The target was a tetratricopeptide repeat-containing protein from an unclassified Candidatus Kentron, possibly a single domain of it. The site lay almost entirely on helices, with a hydrophobic center and charged edges.

Target sequence: MTIITVMSLAIITVTLSDQETANKKSLLMRLNELGSSALARGRLEIAEDYHQRALIIGKELDDEREIALSLINLGLVANFREELDKAEEYYQRAFAISERLEYKKGMARSLFGFGLLSLDRKDPASARNYWQR

Starting nanobody: QVQLVESGGGLVQPGGSLRLSCAASGSDLAILYAGWYRQAPGEQRESVASMAGRGGTDYADSVKGRFTISRDNAKNTVALQMNSLKPEDTAVYYCHARILSTGDFDNYWGQGTQVTVSS

Predicted starting complex, target first:
Amino acid sequence: MTIITVMSLAIITVTLSDQETANKKSLLMRLNELGSSALARGRLEIAEDYHQRALIIGKELDDEREIALSLINLGLVANFREELDKAEEYYQRAFAISERLEYKKGMARSLFGFGLLSLDRKDPASARNYWQR
Amino acid sequence: QVQLVESGGGLVQPGGSLRLSCAASGSDLAILYAGWYRQAPGEQRESVASMAGRGGTDYADSVKGRFTISRDNAKNTVALQMNSLKPEDTAVYYCHARILSTGDFDNYWGQGTQVTVSS
Repeated sequence: MTIITVMSLAIITVTLSDQETANKKSLLMRLNELGSSALARGRLEIAEDYHQRALIIGKELDDEREIALSLINLGLVANFREELDKAEEYYQRAFAISERLEYKKGMARSLFGFGLLSLDRKDPASARNYWQR
Repeated sequence: QVQLVESGGGLVQPGGSLRLSCAASGSDLAILYAGWYRQAPGEQRESVASMAGRGGTDYADSVKGRFTISRDNAKNTVALQMNSLKPEDTAVYYCHARILSTGDFDNYWGQGTQVTVSS
């Protein structure tokens, strides 16, 4: 086994790992798109399944921004299922991740989710406060 | 591409009624939040009524008991029923929605519809 052959195998291995990561990221994005479509059609259990599968892939990739977005999507589904405590838990987890990362998109979307919860809990003043942030 | 199209504005006498409608064009849309805002000449735009996707509502104090926001998810429409209209309700009314499509959500605004309450 020559030095050139070992370097070639290492390059091939890194290239295949990068391709697997790109494929998983593409699948994650597609699953969240399918979950959004299912939610739009009122298929709440199907929407939850798609977003849960996206969350699993986000964890496999250690992609904390995608984890936060998948959690927000799960929170939205839980909101529509009237599982408000579960929705709150999802939004809180997404906000904690997003705040630590200084991920403004994730923070803004989590705050929007808290506002939706406040309206559904008959507390519009809190909803307005969350959405002003 | 998502577009909001408003209708139902016009001229009405005090005490009259109007129904504003806002239709979201597009497929596979989840309306997460919708609302109506209004702006009278020389004034700032103010929130009139809003609704979360599950039906939680908020109304400005000046319209409570007179205005009702409602939604038809099958038609992707949001309506504002305005009863017992007063001259001070005269304004341009704007539809606003936050809509989830293709895995992401954005804000959308209509172009506005004029409501005039005049004797």

All structures and binding changes described here were computed predictions, not laboratory observations. Residues are numbered sequentially along each chain, not by an antibody scheme.

The first design combined G55→P in CDR2 with T102→S in CDR3, where the old residues grazed target D120 and E33, respectively. The predicted effect was negative. Both new residues made only faint contacts, and the binder's G56 lost its backbone hydrogen bond to target D120, perhaps because proline constrained the loop.

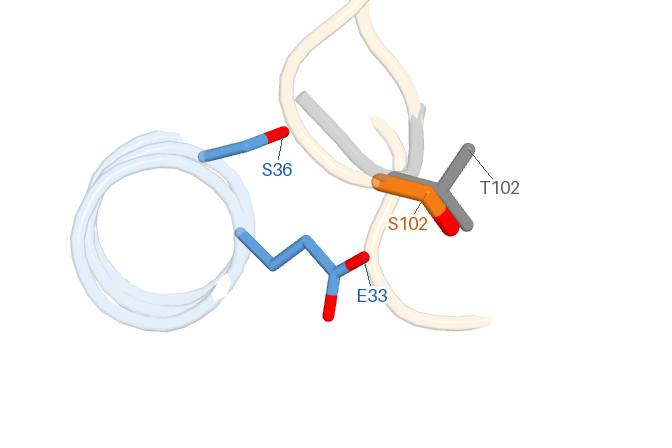
T102→S beside target E33 and S36, with the old side chain gray, the new one orange and target residues blue. In every panel, a dashed line is a polar contact in that particular model; some don't hold up in repeat predictions, and the text doesn't count them.

The next design paired A52→G with F105→N. The alanine had rested on target L119, while the phenylalanine lay against target L76, R109 and F112, its backbone hydrogen-bonded to R109. This design came out far behind in the prediction, with no reliable binding arrangement. Removing nonpolar surface from two loops was a plausible cause.

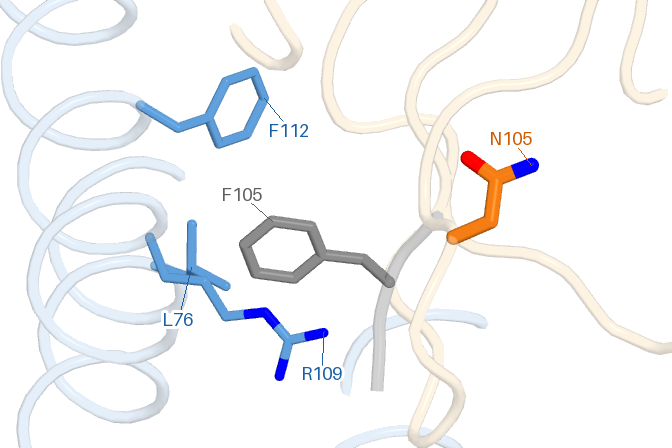
F105→N laid onto the earlier design's pose, with target L76, R109 and F112.

D58→Q replaced a CDR2 aspartate that sat against target P124 and formed a salt bridge with target R128. The result was expected to be a weaker binder. Glutamine only brushed those residues, and the bond from binder G56 to target D120 disappeared. New hydrophobic contacts elsewhere apparently could not make up for the lost charge pair.

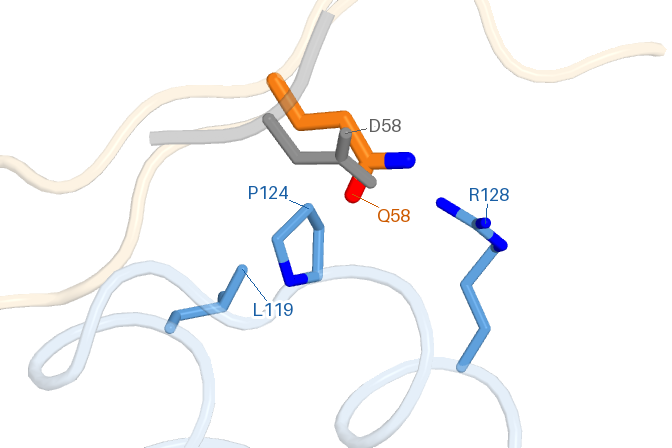
D58→Q with target L119, P124 and R128.

A52→S and F105→M changed the alanine on target L119 and the phenylalanine on target L76, R109 and F112. The pair came out ahead in the prediction and was carried forward. Serine kept its contact and added a hydrogen bond to target D120, although binder G56 lost its own. Methionine retained target R109 and F112. Unlike glycine and asparagine, this pair probably preserved enough packing while adding a polar bond.

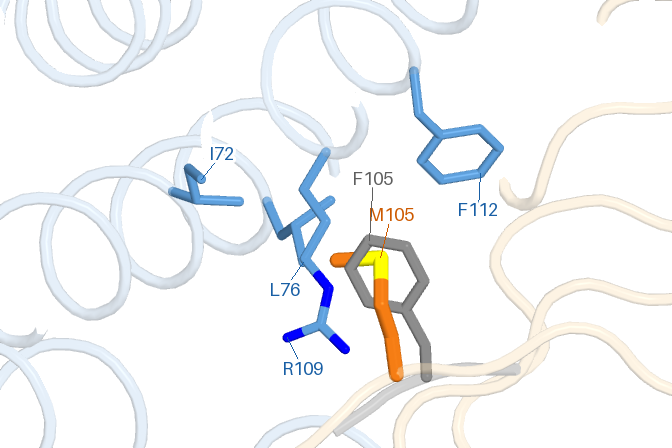
F105→M with target I72, L76, R109 and F112.

On that background came D28→N, S52→T, R54→N and D104→L. Binder D28 had bonded to target S37 and R41, and S52 to target D120. R54 had formed a salt bridge with target E82, as had D104 with target K105 and R109. The predicted effect was negative. Both T52 and N54 hydrogen-bonded to target D120, but N28 made only glancing contacts and L104 no lasting ones. The combined loss of salt bridges may have outweighed the gains.

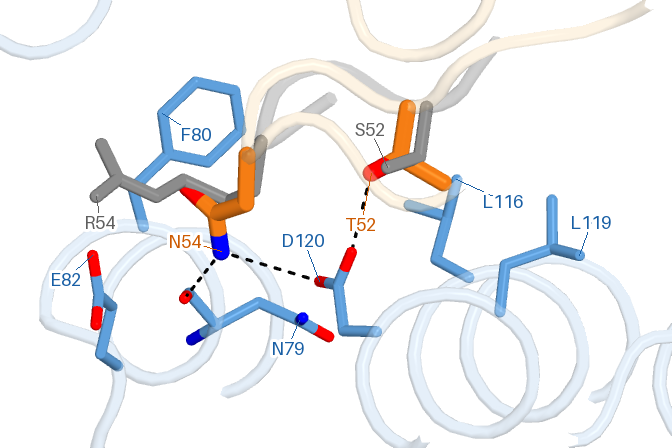
R54→N and S52→T with target N79, F80, E82, L116, L119 and D120.

L29→P and G103→D replaced a CDR1 leucine that grazed target A40 and a CDR3 glycine whose backbone bonded to target S36. The prediction put this design far behind the best design so far. Neither new residue held on to the target. Proline may have distorted CDR1, or aspartate may have been repelled by target E33.

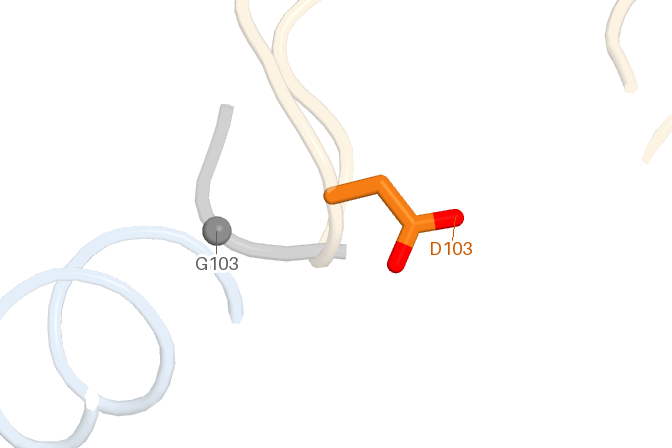
G103→D, with the old binder laid onto the new pose.

Another design combined A30→I, Y33→F, G55→S and T102→P. In CDR1, the alanine had touched target L39 and A40, and the tyrosine target F112 and W131. The glycine had no steady partner, and the threonine skimmed target E33 and S36. The predicted effect was positive, making this the best design so far. I30 now also reached target F80, and F33 added target L116 and L119, while S55 and P102 made light contact. Binder G56 regained its bond, though CDR3 lost polar links to target S36 and R109. Fuller hydrophobic coverage was the likely benefit, but no replacement was tested alone.

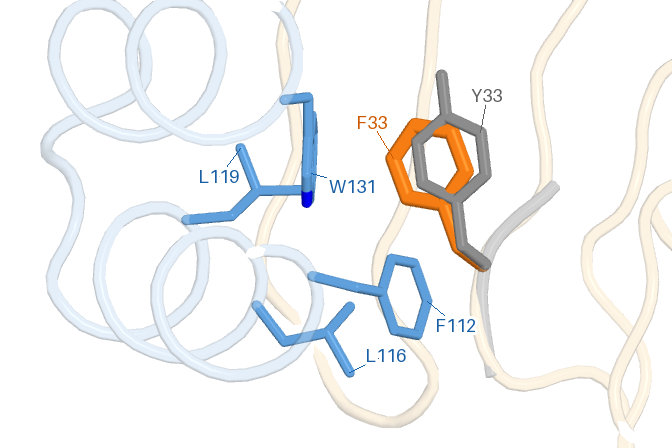
Y33→F with target F112, L116, L119 and W131.

G103→K changed a glycine that by then only brushed target E33. This design was expected to be a stronger binder, and the lysine was kept. It lay against target E33, while binder D104 recovered its salt bridge to target R109 and M105 settled on target F112. A positive charge probably suited this acidic neighbor, consistent with the earlier result for the design carrying aspartate here.

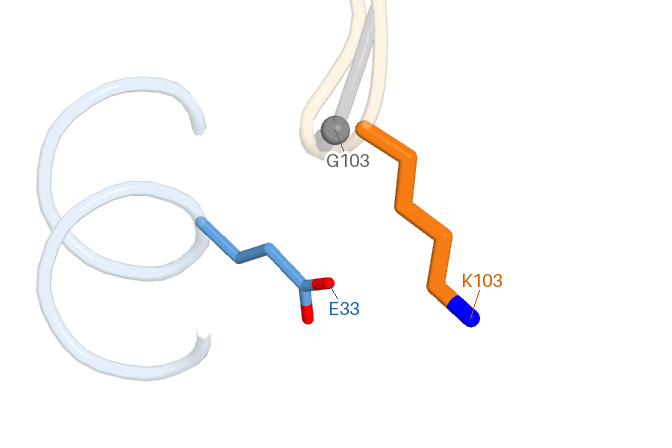
G103→K beside target E33.

D28→N and R54→S replaced the salt-bridge partners of target R41 and E82. The predicted effect was about neutral, and neither was kept. N28 hydrogen-bonded to target R41, and S54 to target D120. These bonds may have compensated, suggesting that neither charge pair was indispensable.

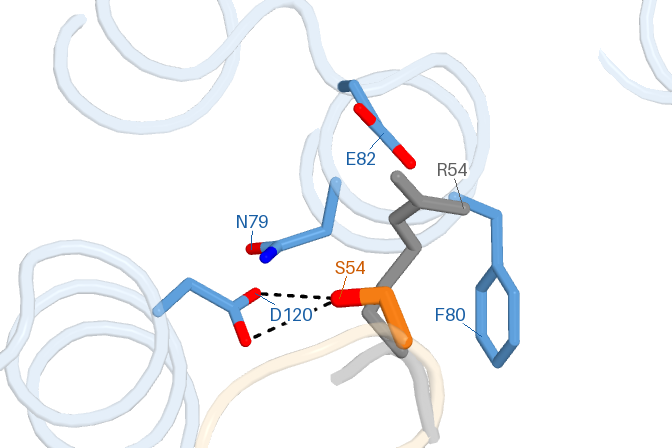
R54→S with target N79, F80, E82 and D120.

L32→Y, G56→Y, P102→K and K103→Y came together. The leucine had nestled among target L76, F80 and F112, the glycine's backbone had bonded to target D120, and the proline and lysine had leaned on target E33. The design fell far behind in the prediction and could not be placed with confidence. Crowding by the tyrosines was one possible reason.

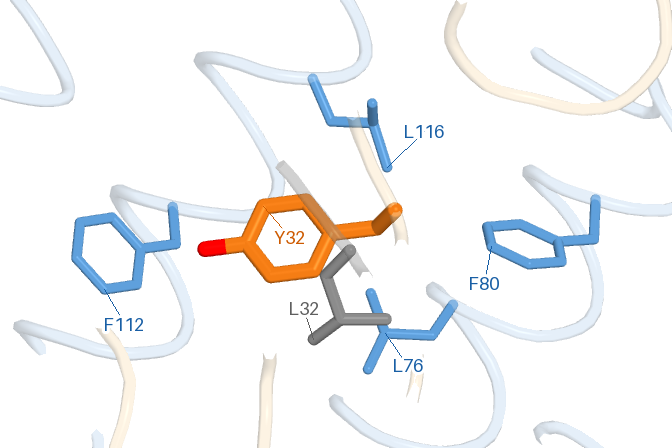
L32→Y with target L76, F80, F112 and L116.

L32→V and G56→V changed that same leucine on target L76, F80 and F112, and the glycine bonded to target D120. The predicted effect was strongly negative. V32 kept the same neighbors, while V56 pressed against target L119 and D120 without the backbone bond. The shorter side chain may have filled position 32 less well, or the CDR2 turn may have needed glycine's flexibility.

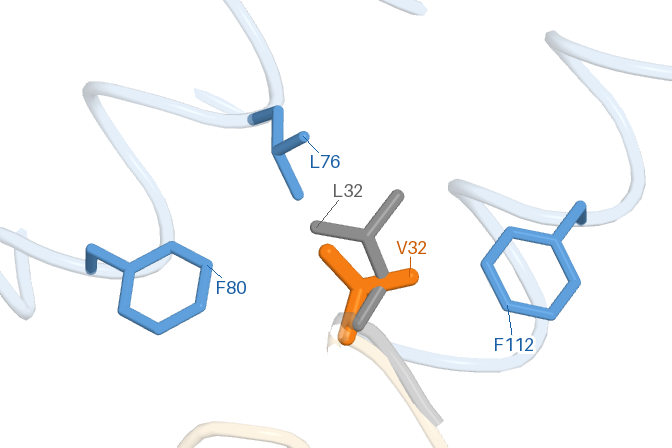
L32→V with target L76, F80 and F112.

F33→P replaced the ring that contacted target F112, L116, L119 and W131. A much weaker binder was expected from this single change. No dependable pose emerged, probably because proline both removed a large hydrophobic surface and restricted the backbone.

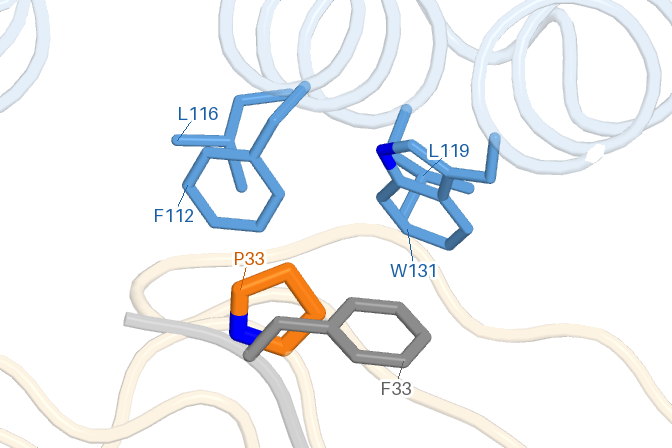
F33→P with target F112, L116, L119 and W131.

The following design carried D28→Y, I30→L, R54→W and D104→W. The charged residues had paired with target R41, E82 and R109, and the isoleucine had covered target L39, A40 and F80. It came out far behind in the prediction, and its placement was uncertain. Bulky aromatics may have fitted poorly at the polar edges, where small polar residues had been tolerated at binder positions 28 and 54.

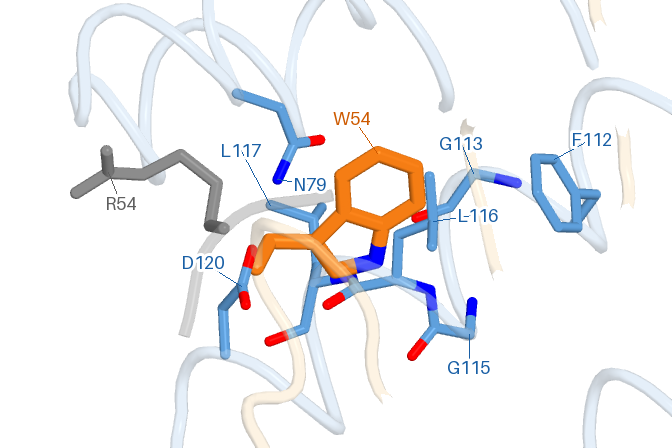
R54→W laid onto the earlier design's pose, with target residues including N79, F112, L116 and D120.

L29→D, R54→H, L100→I and S101→K were tried next. Binder L29 and S101 had skimmed target A40 and S36, respectively, R54 had lain along target N79, F80 and E82, and L100 had rested on target S36. The predicted effect was large and negative. H54 hydrogen-bonded to target E82, I100 only grazed target L76, and D29 and K101 found no steady partners. Binder D28 also lost its bonds to target S37 and R41, suggesting that the loops had shifted.

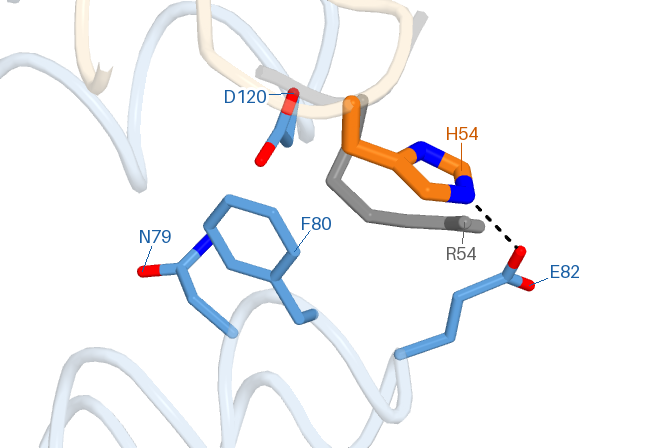
R54→H with target N79, F80, E82 and D120.

D28→E, L32→F, F33→M and D104→P altered the aspartates paired with target R41 and R109, along with the two CDR1 residues flanking target F112. This design was expected to be a far weaker binder. No trustworthy complex was available to explain why, though reshaping the central hydrophobic pair may have spoiled the fit.

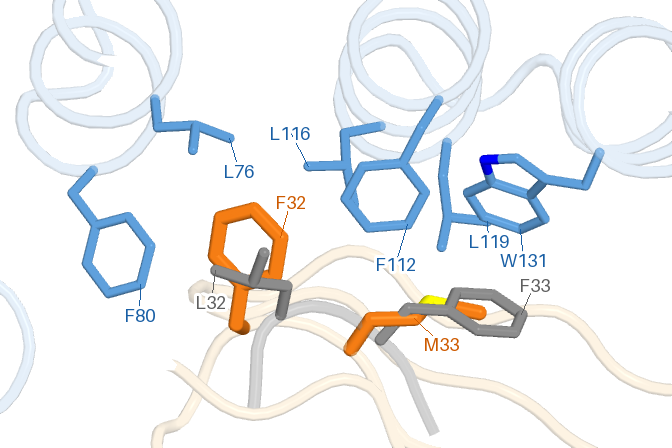
L32→F and F33→M with target L76, F80, F112, L116, L119 and W131.

M51→W replaced a CDR2 methionine in slight contact with target L119. The prediction placed it far behind the best design so far. Tryptophan made no lasting target contact. Although binder S55 gained target L119, L32 lost target L76, and F33 lost target L116 and L119. The large ring probably disturbed the interface indirectly by displacing its neighbors.

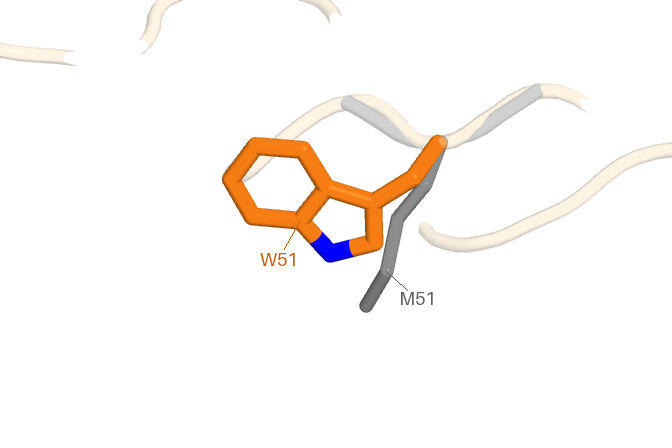
M51→W, with the old binder laid onto the new pose.

The best design overall carried A30→I, Y33→F, A52→S, G55→S, T102→P, G103→K and F105→M. It came out far ahead of the starting nanobody in the prediction, with a confidently modelled interface.

Final sequence: QVQLVESGGGLVQPGGSLRLSCAASGSDLIILFAGWYRQAPGEQRESVASMSGRSGTDYADSVKGRFTISRDNAKNTVALQMNSLKPEDTAVYYCHARILSPKDMDNYWGQGTQVTVSS

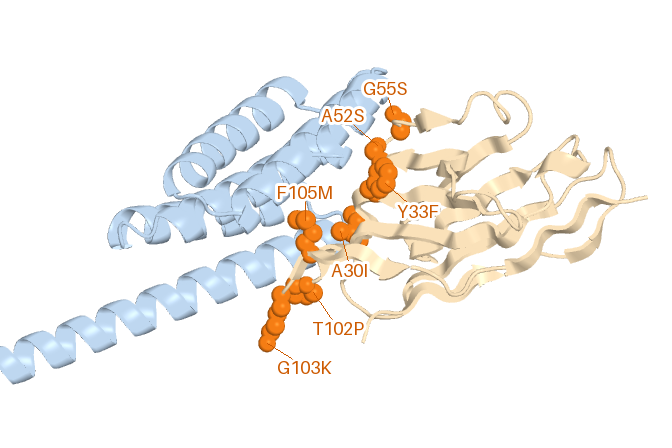
The whole final complex, with the target pale blue, the binder pale orange and side chains that differ from the start as orange spheres.

The predictions favored a close hydrophobic fit, with binder I30, L32, F33 and M105 covering target L39, L76, F80, F112, L116, L119 and W131. Around that center, they favored an acid at binder position 58 for target R128 and a lysine at 103 beside target E33, both supported by single replacements. Evidence from combined changes pointed to small residues, serine at 52 and glycine at 56, for bonding to target D120, and to aspartate at 104 for target R109. Binder positions 28 and 54 accepted either their original charges or an asparagine and a serine that kept hydrogen bonds. The predictions disfavored proline at binder position 33 and tryptophan at 51, as well as combinations that resized L32, enlarged G56, put aspartate at 103 or asparagine at 105, or loaded the polar edges with large aromatics.